User: What surface does this nanobody cover on its target, a bacterial plasmid stabilization protein?

Target: MKIIILAVAEQELAEAILYYNSECPGLGYELALETKESLVRINSFPDAWPPFSRTTRRCLVNRFPYGILYRKNEDEIIVYGIMHLKRNPENWSKRLKEYLSERKD

Starting nanobody: QVQLVESGGGVVQPGRSLRLSCAASGFTSSIRILGWYRQAPGKQRELVAYIIVAVGVIRYADSVKGRFTISRDNSKNTMYLQMNSLKPEDTAVYYCARNDIGDVGYEYWGQGTQVTVSS

Backbone model:
């Protein structure tokens, strides 16, 4: 299964890595690895994680208060957010809609 | 396909320098962890240094801080480890590793290059 991480989600992860590394050197590295392990879990069991919206799900990142927001689309998993659990999810569906509308279908 | 090839190892006297190279090909994501690890006989593999690409975070193990420098040449797709003021305790097989966040199920390692620091 192919994993597509939208640019805004990559930026969110980058910001989280910088934040945790400023809190404790090496912690951003651990966040990056835990995030990858959650992507592995999504790829292995894409339907196992709690619904986040009608067409999307959220898989938690271990040890960190972050979730991976994704949609399974045929043979693809589209990650449209990597966000702190306390953030308001406003505008997340816009990211996904814009990405899908830019593709020829 | 990602392939990692280390070079630059050898036998040197204490206090000398070596420069390790890790040539890589293939990319799947913009956030990548590129790192150098080492394993001495009878010991567990340990992190020496890493860079988180696209974020710009660099970190060194305390034992090498100030002596070793990790760097990249994007035009050659190559990562380097400059090792100065080498000590006998730096003797190990050195591995480069690449962990692309979006490339699930894979962590890429080179075959390793021997560094021996002895008189």
């Amino acid at each position: 299964m192919k994993i597509i991480i939208l640019a805004v989600a990559e930026q969110e992860l980058a910001e989280a890595i910088l934040y945790y590394n400023s809190e404790c050197p090496g912690l951003g590295y651990e966040l990056a690895l835990e995030t990858k392990e959650s992507l592995v879990r999504i790829n292995s069991f894409p339907d196992a994680w709690p619904p986040f919206s009608r067409t999307t799900r959220r898989c938690l990142v271990n040890r960190f208060p972050y979730g991976i927001l994704y949609r399974k689309n045929e043979d693809e998993i589209i990650v449209y957010g990597i966000m702190h659990l306390k953030r308001n999810p406003e505008n997340w569906s816009k990211r996904l809609k814009e990405y899908l509308s830019e593709r020829k279908d | 396909q990602v392939q990692l090839v280390e070079s630059g190892g050898g036998v040197v006297q204490p206090g000398r320098s070596l420069r390790l190279s890790c040539a890589a090909s293939g990319f799947t994501s913009s956030i990548r962890i590129l790192g150098w690890y080492r394993q001495a006989p009878g010991k567990q593999r340990e992190l020496v240094a890493y860079i988180i690409v696209a974020v710009g975070v660099i970190r060194y193990a305390d034992s090498v801080k100030g002596r070793f420098t990790i760097s990249r040449d994007n035009s050659k797709n190559t990562m380097y480890l400059q090792m100065n003021s080498l000590k006998p305790e730096d003797t190990a097989v050195y591995y480069c590793a690449r962990n692309d966040i979006g490339d699930v199920g894979y962590e890429y390692w080179g075959q390793g290059t021997q560094v021996t620091v002895s008189s």

Advisor: It covers a mostly helical face. Target residues L13, A14, I17 and L18 form one hydrophobic patch, Y29, A32 and L33 another, and I3, L39 and V40 a third. Target K36 hydrogen-bonds to the binder's CDR3 loop, largely through the loop's backbone.

All complexes here are modelled, and all binding outcomes are predicted rather than measured. Numbering is sequential along each chain, not by an antibody scheme.

User: Binder Y50 rests against target Y29, R59 lies over target P25 and G26, and G102 grazes target I3 and I5. Is the Y50L, R59D, G102I mutant a downgrade from the start?

Advisor: Yes, a large predicted downgrade. No reliable binding arrangement emerges, so the effects of losing a ring, reversing a charge and replacing a flexible glycine cannot be separated.

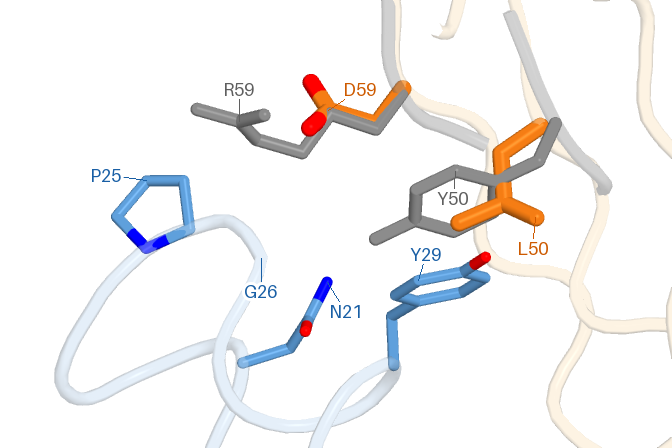
Binder R59D and Y50L are overlaid on the earlier pose near target P25, G26 and Y29, with old side chains gray, new ones orange and target residues blue. Throughout, dashed lines are the polar contacts of just the one model drawn; the discussion ignores those that don't recur across predictions.

User: Binder V57 brushes target L18 and N21, D100 bonds through its backbone to target K36, and V104 nestles among target I3, L39, V40 and N43. Do V57T, D100Y and V104Y make a better or worse binder?

Advisor: A far worse one, by prediction, with no dependable placement. Tyrosine may be too large for the valine's niche, but any of these mutations could contribute.

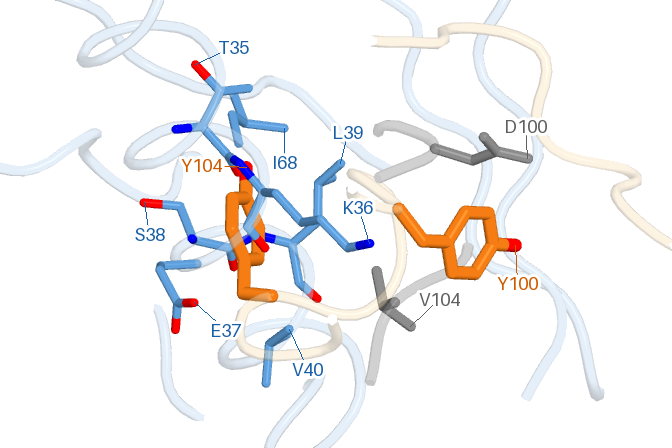
Binder V104Y and D100Y are overlaid on the earlier pose near target K36, L39 and V40.

User: Does V104F alone, at that same niche, improve binding?

Advisor: No, predicted binding is much worse, and the mutant's position on the target is uncertain. Phenylalanine is also hydrophobic, so size or shape probably matters here.

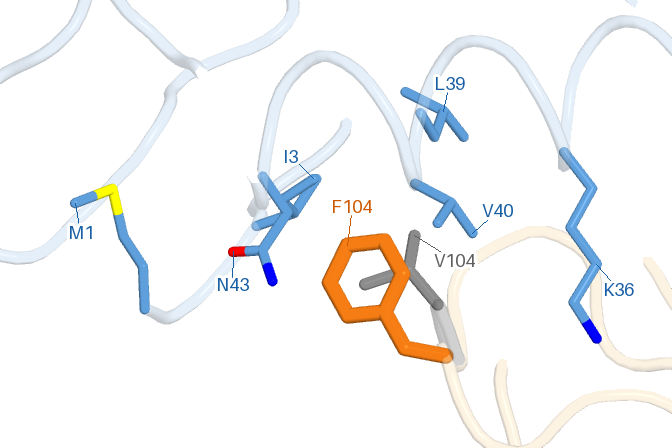
Binder V104F is shown with target I3, L39, V40 and N43.

User: Binder V57, in CDR2, only just reaches target L18 and N21. Is V57I a downgrade?

Advisor: No, a predicted upgrade, and it becomes the incumbent, the best design so far. I57 sits firmly against both target residues. Its extra carbon probably closes a gap while preserving valine's branched shape.

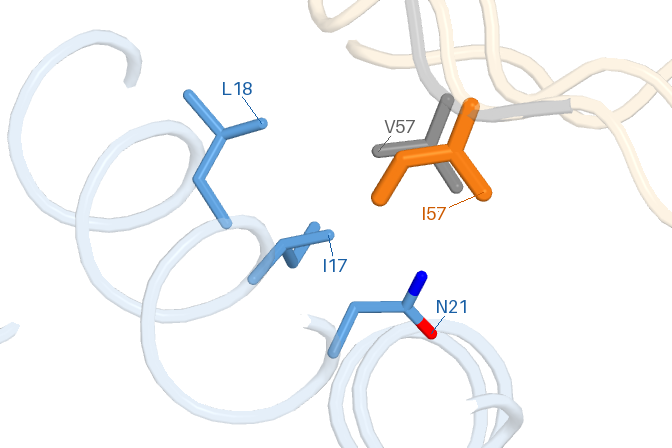
Binder V57I is shown with target I17, L18 and N21.

User: Binder I52 leans on target Y29, V104 fills its niche, and the Y106 backbone bonds to target K36. Do I52Q, V104T and Y106Q make the incumbent better or worse?

Advisor: Far worse in the prediction, with no trustworthy complex. Putting polar groups at the hydrophobic contacts of binder positions 52 and 104 is a plausible cause, though no mutation is isolated.

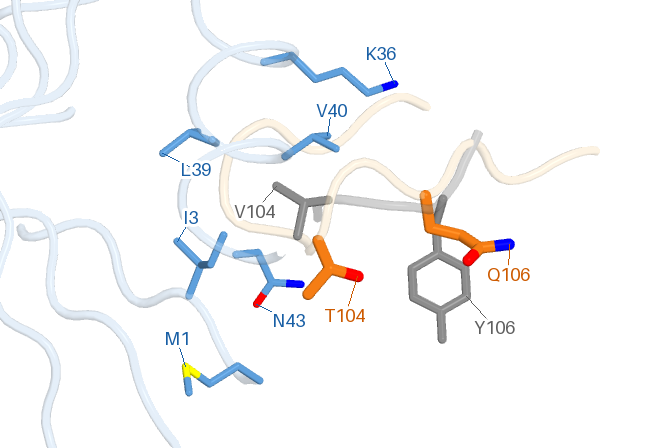
Binder V104T and Y106Q are shown with target I3, K36, L39 and V40.

User: Binder V55 sits against target A14, I17 and L18, and R59 against target P25 and G26. Do V55Y and R59Q improve binding?

Advisor: No, computed binding is much worse, and the docking is unresolved. Tyrosine might crowd the helix that valine fits against, but this pair alone cannot establish that.

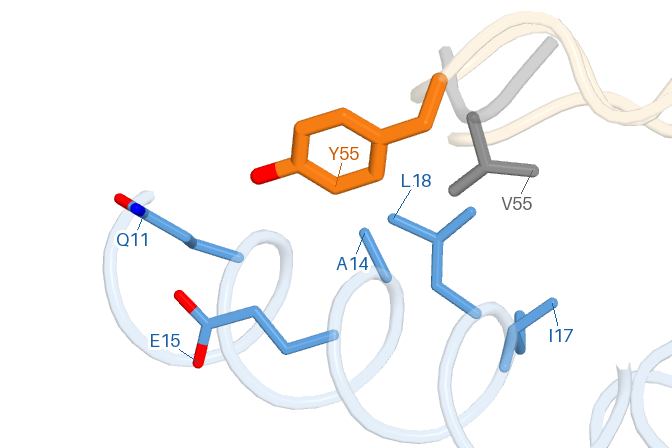
Binder V55Y is shown with target A14, I17 and L18.

User: With I57 in place, binder V104 still meets target I3, L39, V40 and N43. Is V104F a downgrade on this background?

Advisor: Yes, a large predicted downgrade. F104 contacts target M1, K2, I3 and N43, giving up L39 and V40, and binder I101 loses its contact with target K36. The ring seems unable to sit where valine does, disturbing the nearby loop.

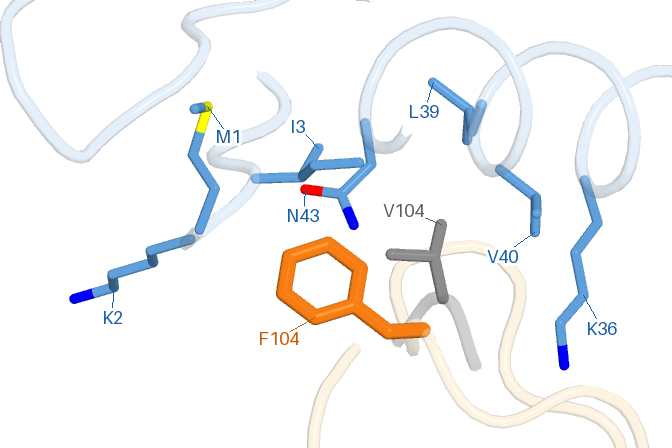
Binder V104F is shown with target M1, K2, I3, L39, V40 and N43.

User: Binder I57 contacts target L18 and N21, N99 touches and hydrogen-bonds to target K36, and G102 skims target I3, I5 and L39. Is the I57A, N99F, G102A mutant better or worse?

Advisor: It is predicted to be far worse, without a settled binding mode. Alanine presumably forfeits the reach of isoleucine at binder position 57, but the other mutations' shares are unknown.

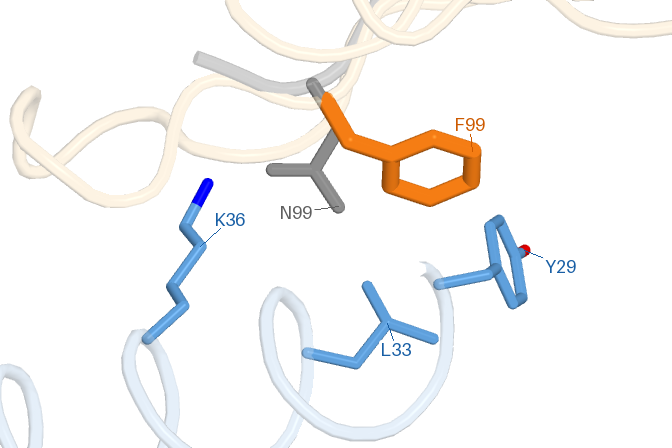
Binder N99F is overlaid on the earlier pose near target Y29, L33 and K36.

User: Binder Y50 lies against target Y29. Does Y50H improve binding?

Advisor: No, it worsens predicted binding. H50 still meets target Y29, but binder R59 loses its contact with target P25. The larger tyrosine ring may help support the neighboring packing.

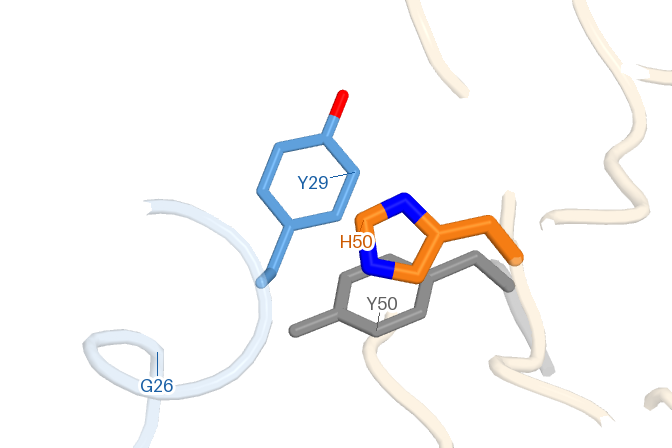
Binder Y50H is shown with target G26 and Y29.

User: Binder S30 lightly touches target E10, Y50 meets target Y29, and the D100 backbone bonds to target K36. Are S30Y, Y50R and D100L together a downgrade?

Advisor: Yes, a steep one in the prediction, with no reliable complex to explain it. Losing the tyrosine beside target Y29 may contribute, consistent with Y50H.

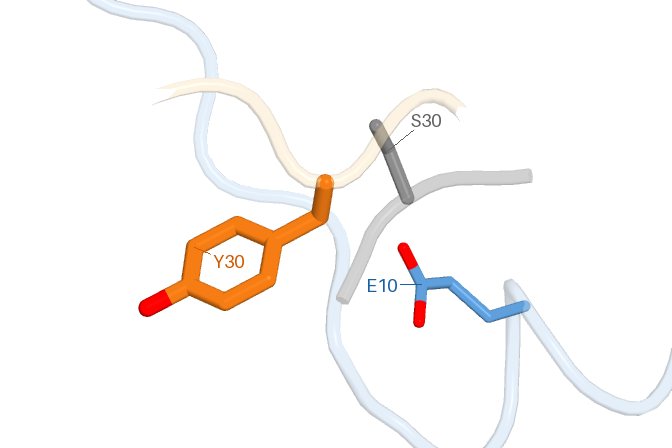
Binder S30Y is overlaid on the earlier pose near target E10.

User: Binder I52 contacts target Y29, while N99 and the backbone of D103 bond to target K36. Do I52Y, N99L and D103E give a better or worse binder?

Advisor: A much worse predicted binder, whose placement is unclear. Crowding at target Y29 and altered bonding around K36 are both possible, and neither is singled out.

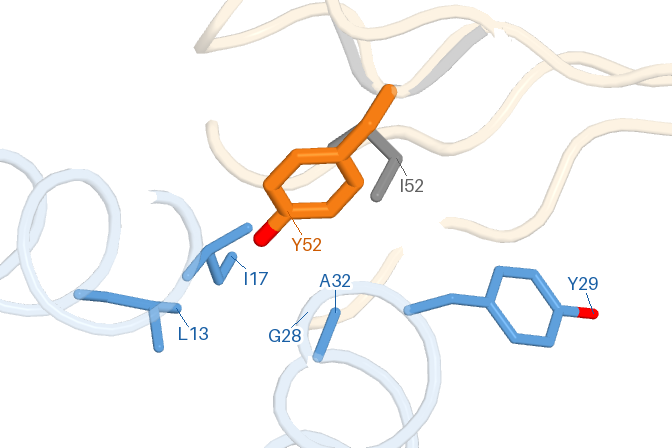
Binder I52Y is overlaid on the earlier pose near target I17, Y29 and A32.

User: Binder A54 has no consistent target contact, and G105 grazes target K36 and V40. Do A54G and G105Y improve binding?

Advisor: Yes, predicted binding improves, and both join V57I in the incumbent. Binder Y105 hydrogen-bonds to target N43 and the backbone of target M1, while G54 brushes target A14. Tyrosine's reach to new polar partners is a likely explanation, although A54G may also help.

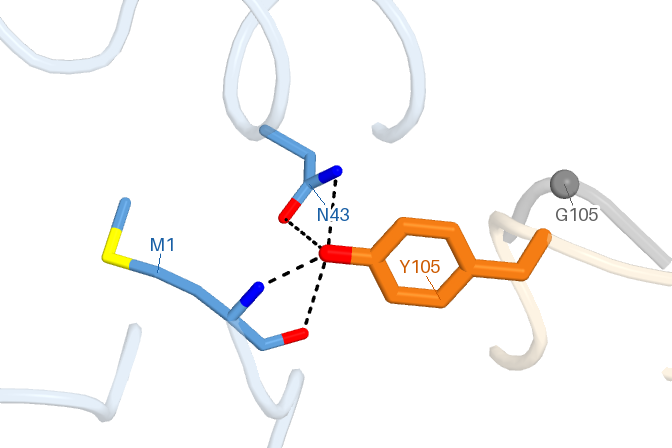
Binder G105Y is shown with target M1 and N43.

User: Binder V55 meets target A14, I17 and L18, N99 bonds to target K36, and I101 rests on target A32 and K36. Is the V55M, N99F, I101D mutant a downgrade?

Advisor: Yes, a large computed downgrade, with no convincing docked arrangement. Burying aspartate's charge where isoleucine sits could be costly, but the accompanying mutations prevent a firm attribution.

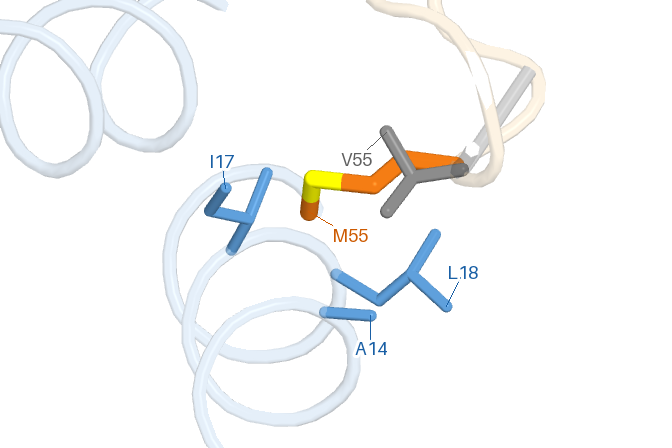
Binder V55M is overlaid on the earlier pose near target A14, I17 and L18.

User: Binder S30 skims target E10, N99 bonds to target K36, and E107 has no stable target partner. Do S30G, N99F and E107D make a better or worse binder?

Advisor: A better one, by prediction, and this mutant becomes the incumbent. G30 still skims target E10, F99 trades target K36 for L33, and D107 forms a salt bridge with target K36.

The ring may add hydrophobic contact while aspartate takes over as the lysine's partner. No mutation earns the credit alone, and N99F also appears in far worse mutants, so its companions seem to matter.

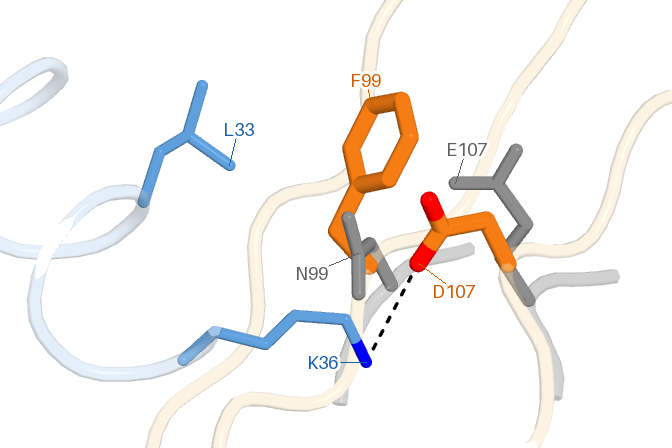
Binder N99F and E107D are shown with target L33 and K36.

User: Binder R59 lies over target P25 and G26. Does R59Q alone improve binding?

Advisor: No, it is predicted to be roughly neutral, and the incumbent keeps R59. Q59 makes only glancing contact with target N21 and P25, so arginine's packing appears dispensable. That casts suspicion on V55Y in the earlier pair, though the background differs.

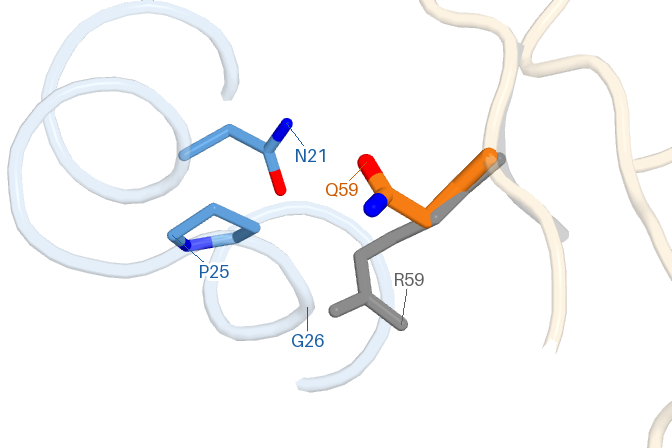
Binder R59Q is shown with target N21, P25 and G26.

User: Binder F99 contacts target L33, and D107 pairs with target K36. Is F99L with D107G a downgrade?

Advisor: Yes, a large predicted downgrade, leaving no well-defined complex. Glycine cannot form the salt bridge, and leucine offers less surface than phenylalanine. Either or both could be responsible.

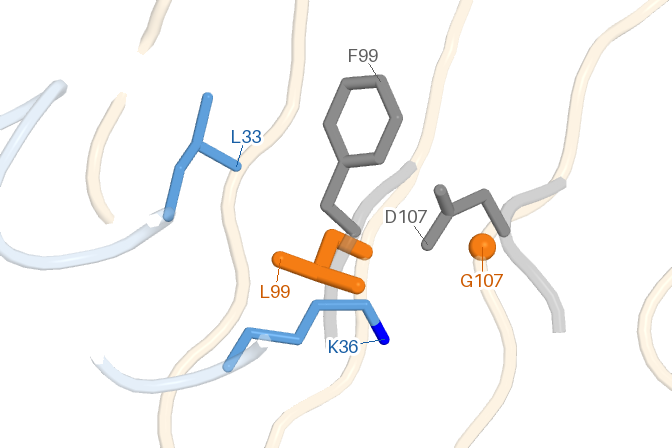
Binder F99L and D107G are overlaid on the earlier pose near target L33 and K36.

User: Which design is best overall?

Advisor: The incumbent carrying S30G, A54G, V57I, N99F, G105Y and E107D. Its predicted binding is far better than the starting design's, and its interface is modelled with confidence.

Final nanobody: QVQLVESGGGVVQPGRSLRLSCAASGFTSGIRILGWYRQAPGKQRELVAYIIVGVGIIRYADSVKGRFTISRDNSKNTMYLQMNSLKPEDTAVYYCARFDIGDVYYDYWGQGTQVTVSS

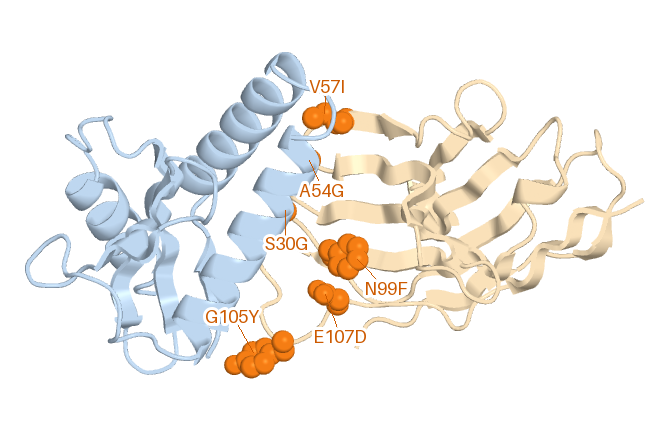
The whole final complex shows the target in pale blue, the binder in pale orange and side chains that differ from the start as orange spheres.

User: What does this target want from a binder?

Advisor: The predictions favor closely fitted hydrophobic side chains. Binder I31, V55 and I57 cover the target helix from L13 to N21, with isoleucine preferred over valine at 57. Binder I33, Y50 and I52 surround target Y29, and framework Y37 hydrogen-bonds to it. In CDR3, I101 lies against target A32, T35 and K36, and compact V104 fits among target I3, L39 and V40.

They also favor polar partners for target K36: the backbone of binder D100, D103 and Y106, plus an aspartate at 107, accompanied by phenylalanine at 99 against target L33. Binder Y105, favored together with G54, extends hydrogen bonding to target M1 and N43.

Binder position 59 tolerates glutamine. The predictions argue most directly against phenylalanine at 104, histidine at 50, and giving up F99 and D107 together. Bulkier residues at 52 or 55 and polar replacements at 52, 101 or 104 also look risky, though that evidence comes only from combined mutations.